# Fitting a helical minibinder to a PemK/MazF toxin

How does a binder cover a surface where oily side chains sit right beside negative charges? Burying nonpolar groups generally pays, while taking water away from a carboxylate has a cost. Our target, a type II toxin-antitoxin system PemK/MazF family toxin from Eubacteriales, poses this problem along a helix and its nearby loops, where aspartates mingle with methionines and aromatic rings.

Target sequence: MIMIEQGDMLRVGGIQYPVIVVSNNFFNQSGKVIACPIVKNAIEGPLHIKLKDSSVEGIVLCEQVKYLDLKARHYSKLTSTHYFDIMDISDAVMAIFDYQQL

The starting minibinder, 94 residues long: DEAKIERYLQLIRLRYRAIHSRRLAEKLLKKMEEKGADEKDIKELKAIIVYFENYAEQVEEMEKKTGNVDEEEFEKIEKEIDSLQDIVDEIMKQ

A model of the two together, with the target as the first chain:
């Protein structure tokens, strides 16, 4: 069984855009992932990250996290992203959830 | 005020970049020490780790000054972290 890893870019059945897996490899062992869409155009912002030096072109929408059950869906792996690029995307998602003590 | 919110998010992202880049560099250093890598590279990586640590602290202090971000200081730290990440990437390719 091929394991899906953090930073993998996937095409998933029923979803019209590619996604990038943001969830870590331990979480992904369940066959479920949390991923963000890759779109061709987006308004500039701190949560919209343009992919660099990738065979998959686009902008990652870090605020549009999606839970996907890959055991229930057909999917294919397109490529993986460079580790500093997936770090940047993960950091953007984490910034939304940064704990703020009131 | 949307600009202030966006800049605050950028600061949080930069803090995470510094923290996570430090952790990656520490793991790389551990592997290099186990393999007996060149002492010059080990010394350089140790210095880079300290820089990431100091920048994470500097960004955290900037976060506390909500709304009063020194743009020049932010851009300088961002460029320095970019440069340090490039060096780490070069070392990892060896």
């Amino acid at each position: 069984m091929i394991m899906i890893e953090q930073g993998d870019m996937l095409r998933v059945g029923g979803i019209q855009y590619p996604v990038i897996v943001v969830s870590n490899n331990f979480f992904n062992q369940s066959g479920k992932v949390i991923a963000c869409p890759i779109v061709k155009n987006a308004i500039e912002g701190p949560l919209h990250i343009k992919l660099k030096d990738s065979s998959v072109e686009g902008i990652v929408l870090c605020e549009q996290v999606k839970y996907l059950d890959l055991k229930a869906r057909h999917y294919s792996k397109l490529t993986s992203t460079h580790y500093f690029d997936i770090m940047d995307i993960s950091d953007a998602v984490m910034a939304i959830f940064d704990y703020q003590q009131l | 005020d949307e600009a202030k919110i966006e800049r605050y998010l950028q600061l949080i992202r930069l803090r995470y970049r510094a923290i996570h880049s430090r952790r990656l560099a520490e793991k790389l250093l551990k592997k290099m020490e186990e393999k007996g890598a060149d002492e010059k590279d080990i010394k350089e990586l140790k210095a880079i780790i300290v820089y990431f640590e100091n920048y994470a602290e500097q960004v955290e202090e900037m976060e506390k000054k909500t709304g009063n971000v020194d743009e020049e200081e932010f851009e300088k730290i961002e460029k320095e972290i970019d440069s340090l990440q490039d060096i780490v990437d070069e070392i990892m390719k060896q």

The binder meets the target mainly through its first and third helices. Each variant makes one edit to the parent, meaning the best design so far. All structures and binding effects here are predicted by computation, and none has been measured in a lab.

## Facing the target's aspartates

What does Y16M do to the first helix's fit? Binder Y16 rests against target D91, M94 and D98, and hydrogen-bonds to D98.

Result: The calculation strongly disfavors it. No reliable bound arrangement emerges, which suggests that a flexible methionine cannot replace tyrosine's ring, its hydroxyl, or both.

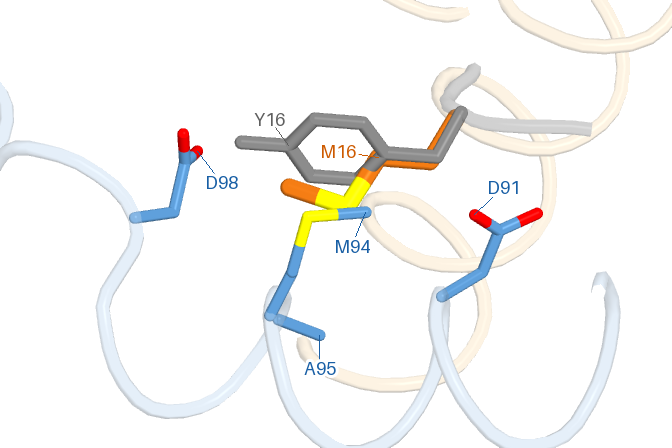
Y16M, with the old side chain in gray, the new one in orange, and target D91, M94, A95 and D98 in blue. Throughout, dashed lines are the polar contacts of just the one model drawn; the text counts only contacts that most of the models share.

How does Q85R fare on the third helix? The binder's neutral Q85 lies against target F84.

Result: It is expected to enhance affinity greatly, and this variant becomes the parent. R85 keeps the F84 contact and adds a salt bridge to target D88, a likely source of the gain. Within the binder, R17 also takes over from R13 in pairing with that aspartate.

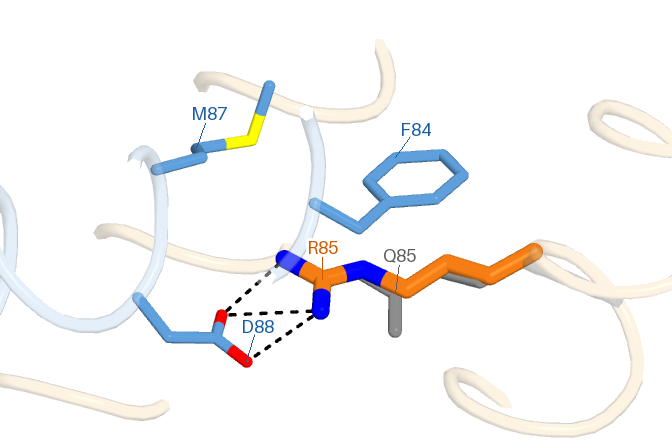
Q85R beside target F84, M87 and D88.

What if R85E reverses that charge? The parent's R85 touches target F84 and pairs with D88.

Result: This variant is far inferior by the score. The model cannot place it with confidence, plausibly because an attraction to target D88 has become a repulsion.

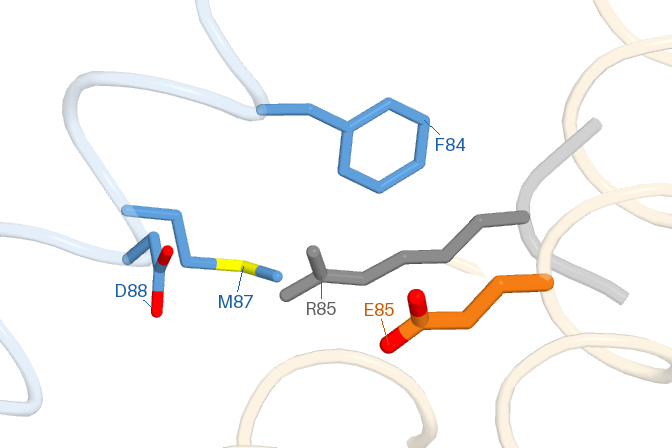
R85E with target F84, M87 and D88.

What happens when Y16F removes just a hydroxyl? In this parent, Y16 contacts target D91, M94, A95 and D98, with a hydrogen bond to the last.

Result: Predicted affinity is about the same, so Y16 stays. Phenylalanine keeps those neighbors without the hydrogen bond. Taken with Y16M, this points to the aromatic ring as the important feature.

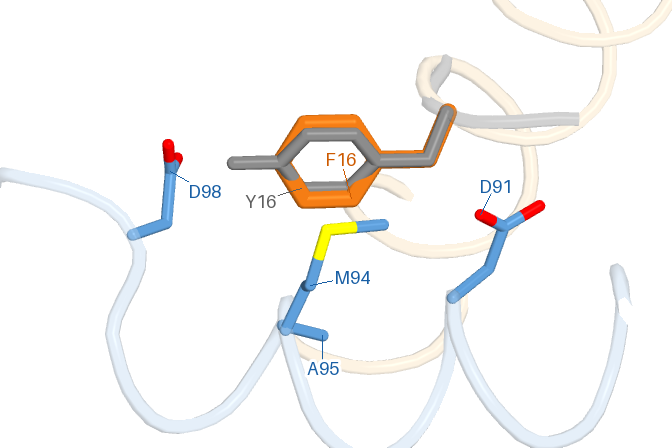
Y16F among target D91, M94, A95 and D98.

## Around the target's aromatic patch

How does an amide sit at the edge of the interface, with S21N? Binder S21, on the first helix, only grazes target F84 and M87.

Result: A large reduction in affinity is expected. N21 merely brushes target Y83 and M87, while binder L24 loses target M87 and binder V88 loses target F84. The edit may unsettle the neighboring nonpolar contacts.

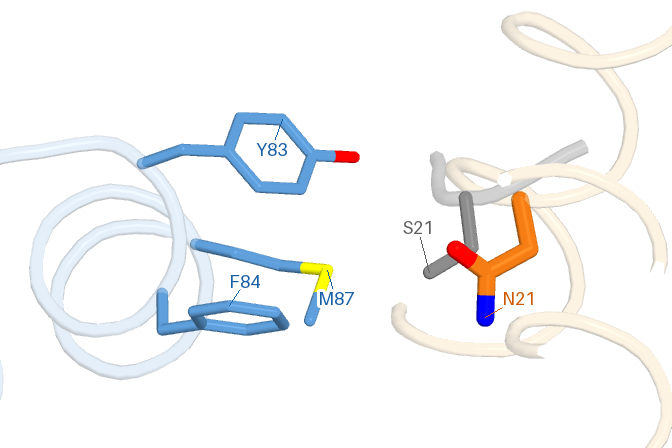
S21N near target Y83, F84 and M87.

What about a ring there, with S21Y? It replaces the same small serine that skims target F84 and M87.

Result: The calculation disfavors it. Y21 settles against target Y83 and M87, but binder R85 loses both target F84 and its salt bridge to D88, which binder R13 picks up. That trade may explain the cost. Size alone cannot, since the smaller asparagine fares worse.

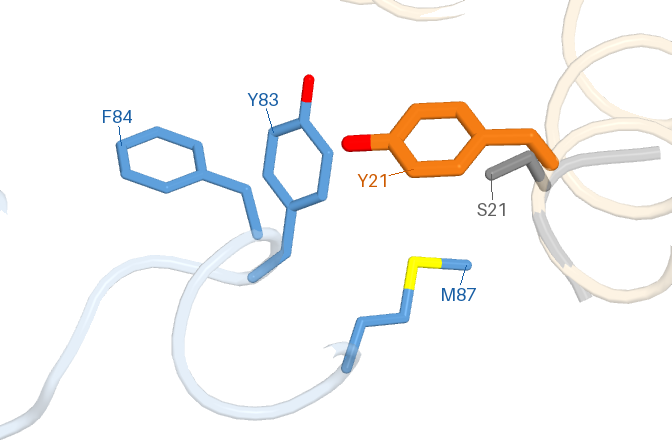
S21Y near target Y83, F84 and M87.

Does the branching introduced by M92I matter? Binder M92, late in the third helix, leans on target Y83.

Result: The two designs are about level by the score, and M92 remains. Isoleucine also reaches Y83, so either nonpolar shape seems adequate.

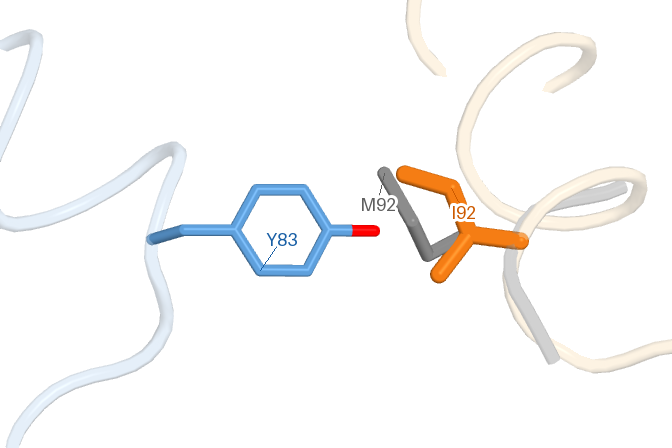
M92I next to target Y83.

## Along the target helix and its neighboring loop

What follows when R17G strips away a side chain? Binder R17 lies against target D88 in a salt bridge and has a backbone hydrogen bond to target D91.

Result: Little change in affinity is expected, and the parent stands. The D88 contacts vanish while the backbone bond survives. Perhaps binder R85 is partner enough for that aspartate.

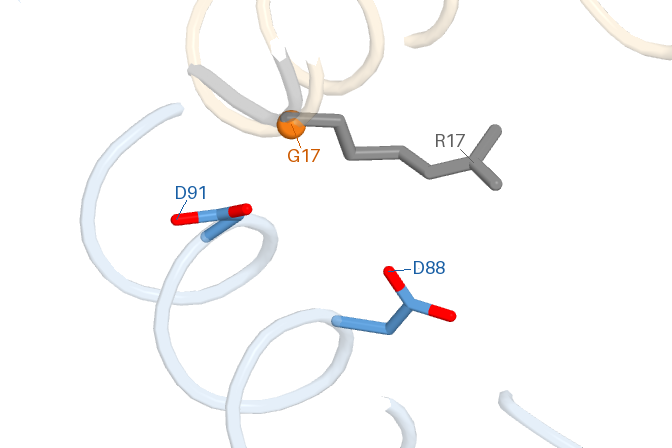
R17G with target D88 and D91.

How does R13I, a swap of charge for hydrocarbon, compare? Binder R13 hydrogen-bonds to the backbone of target P46 and touches target I49 and A92.

Result: The calculation has no real preference, so R13 is kept. I13 contacts target P46 and A92, suggesting that the hydrogen bond is dispensable.

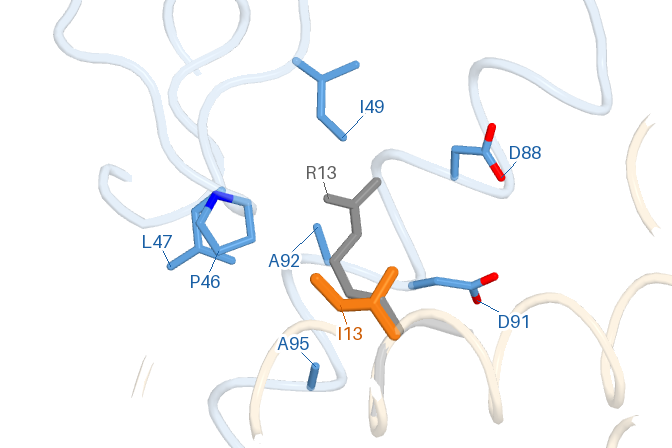
R13I amid target residues including P46, I49, D88 and A92.

What does a similar swap, R85V, do on the third helix? Binder R85 spans target F84 and D88.

Result: It is heavily disfavored by the calculation. Valine hardly reaches F84 and cannot form the salt bridge, and binder R17 loses its backbone bond to target D91. Both reach and charge probably count here.

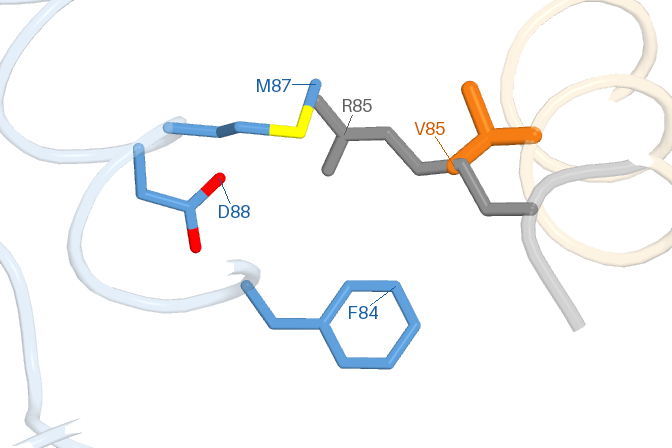
R85V beside target F84, M87 and D88.

How does the loop end of the site respond to L9Y? Binder L9 nestles against target P46, L47 and A95.

Result: By the score it is roughly a tie, leaving L9 in place. Tyrosine meets the same residues, so its extra bulk appears to be tolerated without reward.

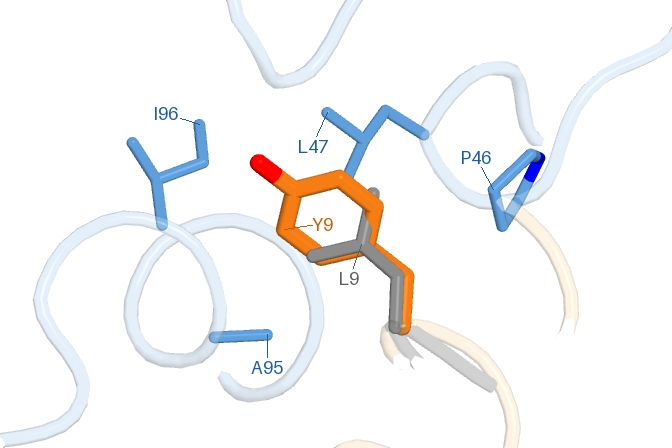
L9Y with target P46, L47, A95 and I96.

What does R85H make of the parent's contacts? Arginine, touching target F84 and paired with D88, gives way to a shorter, mostly neutral ring.

Result: The edit is expected to reduce affinity. H85 contacts target F84 and M87 but forms no salt bridge. As with the other residues tried here, the missing positive charge is a likely handicap.

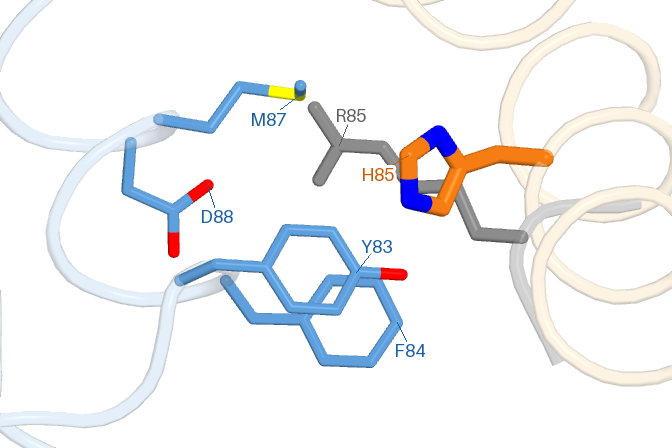
R85H among target Y83, F84, M87 and D88.

What if H20I makes the center of the interface more oily? Binder H20 sits against target M87 and M94 and hydrogen-bonds to target D91.

Result: The variant is markedly inferior by the score, with no dependable model of the complex. One possible reason is that isoleucine would cover D91 without offering it a polar partner.

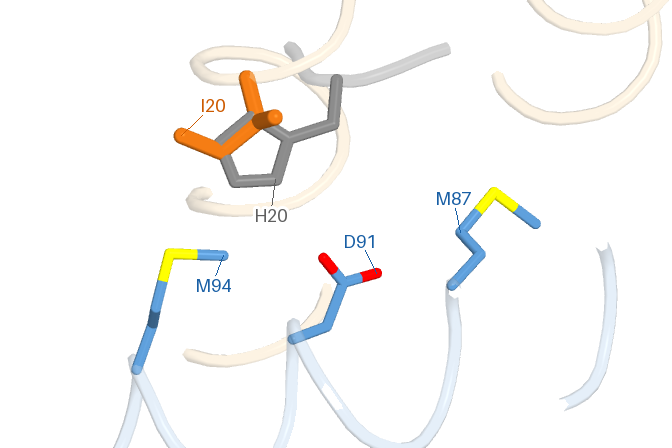
H20I facing target M87, D91 and M94.

## The flanks and the center

How does a small polar residue fare, with M92S? The parent's M92 makes nonpolar contact with target Y83.

Result: Serine is disfavored by the calculation, even though it hydrogen-bonds to Y83. Since isoleucine is tolerated, covering the ring seems more valuable than that bond.

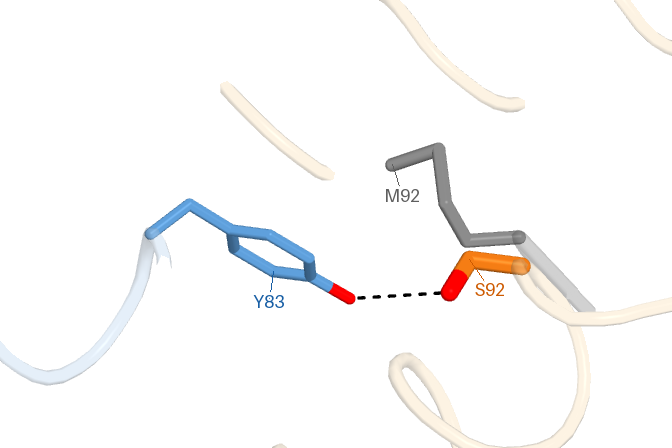
M92S next to target Y83.

What comes of L24F on the first helix? Binder L24 touches target Y83, F84 and M87.

Result: The variant is superior by the score and becomes the parent, carrying R85 with it. F24 has the same neighbors, so no new partner explains the gain. Its broad ring may simply fit these aromatic and sulfur-containing side chains more closely.

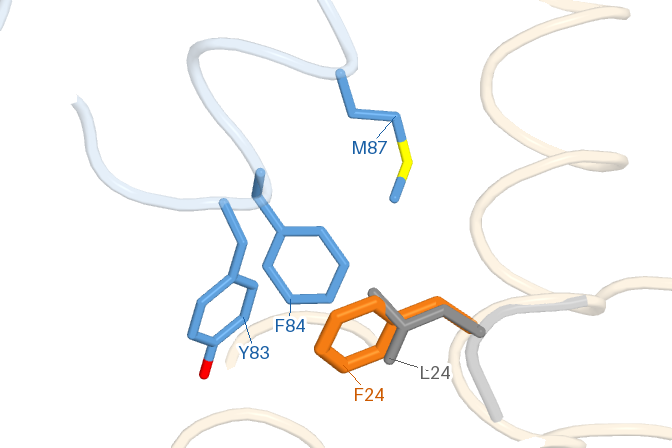
L24F with target Y83, F84 and M87.

How does this parent take a charge reversal, R13E? Its R13 still bonds to the backbone of target P46 and rests on target I49 and A92.

Result: Reduced affinity is expected. E13 touches target P46 and A92, just as the tolerated isoleucine does in the earlier parent. That implicates its negative charge, close to an acidic surface.

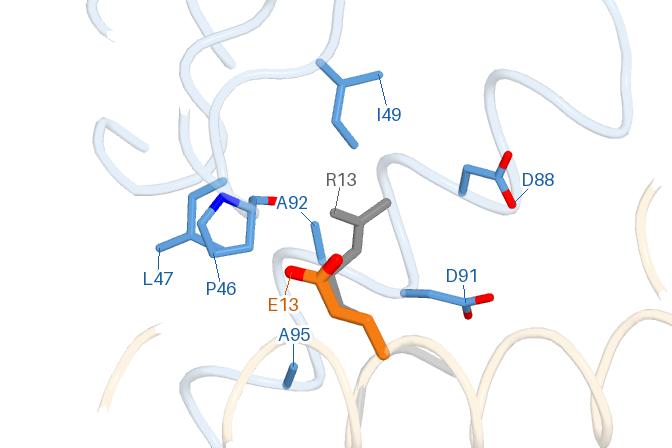
R13E amid target residues including P46, D88, D91 and A92.

What does H20N change by trading a ring for an amide? Binder H20 contacts target M87, D91 and M94, and hydrogen-bonds to D91.

Result: Predicted affinity is essentially unchanged, and H20 stays. N20 loses M94 but keeps the M87 contact and the bond to D91. Set beside H20I, this suggests that the hydrogen bond matters more than the ring.

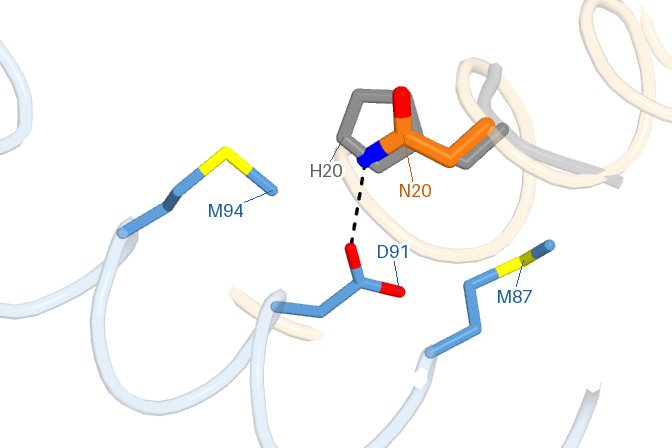
H20N facing target M87, D91 and M94.

## The whole interface

The best design combines Q85R and L24F. The calculation strongly favors it over the start and models its interface with confidence.

Final sequence: DEAKIERYLQLIRLRYRAIHSRRFAEKLLKKMEEKGADEKDIKELKAIIVYFENYAEQVEEMEKKTGNVDEEEFEKIEKEIDSLRDIVDEIMKQ

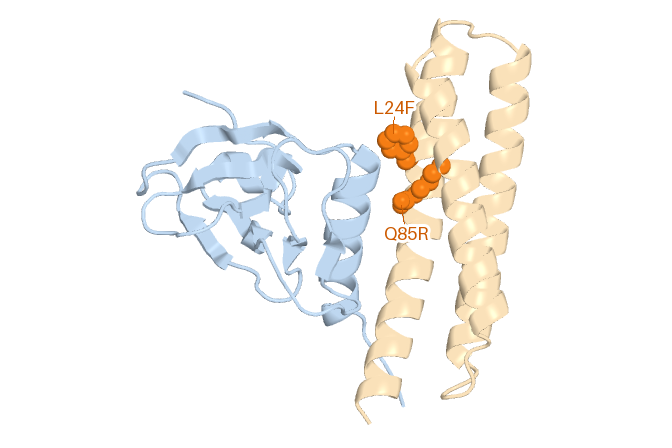
The final complex, with the target in pale blue, the binder in pale orange, and the side chains from L24F and Q85R as orange spheres.

The predictions favor a binder that gives the target helix's aspartates suitable partners while covering the nonpolar surface around them. Binder position 85 does best with arginine, long and positive, lying on target F84 and reaching D88. Position 20 wants a hydrogen-bond partner for target D91, either histidine or asparagine.

For packing, they favor aromatic rings at binder position 16, over target M94 and A95, and at position 24, against target Y83, F84 and M87. Binder position 92 prefers a nonpolar side chain on target Y83. There is more freedom at binder positions 9, 13 and 17, which tolerate tyrosine, isoleucine and glycine respectively, each tested alone.

The binder changes they discourage are a negative charge at 13 or 85, a shorter neutral residue at 85, loss of the ring at 16, a purely nonpolar residue at 20, and a small polar one at 92. At position 21, serine is favored over both larger replacements tried.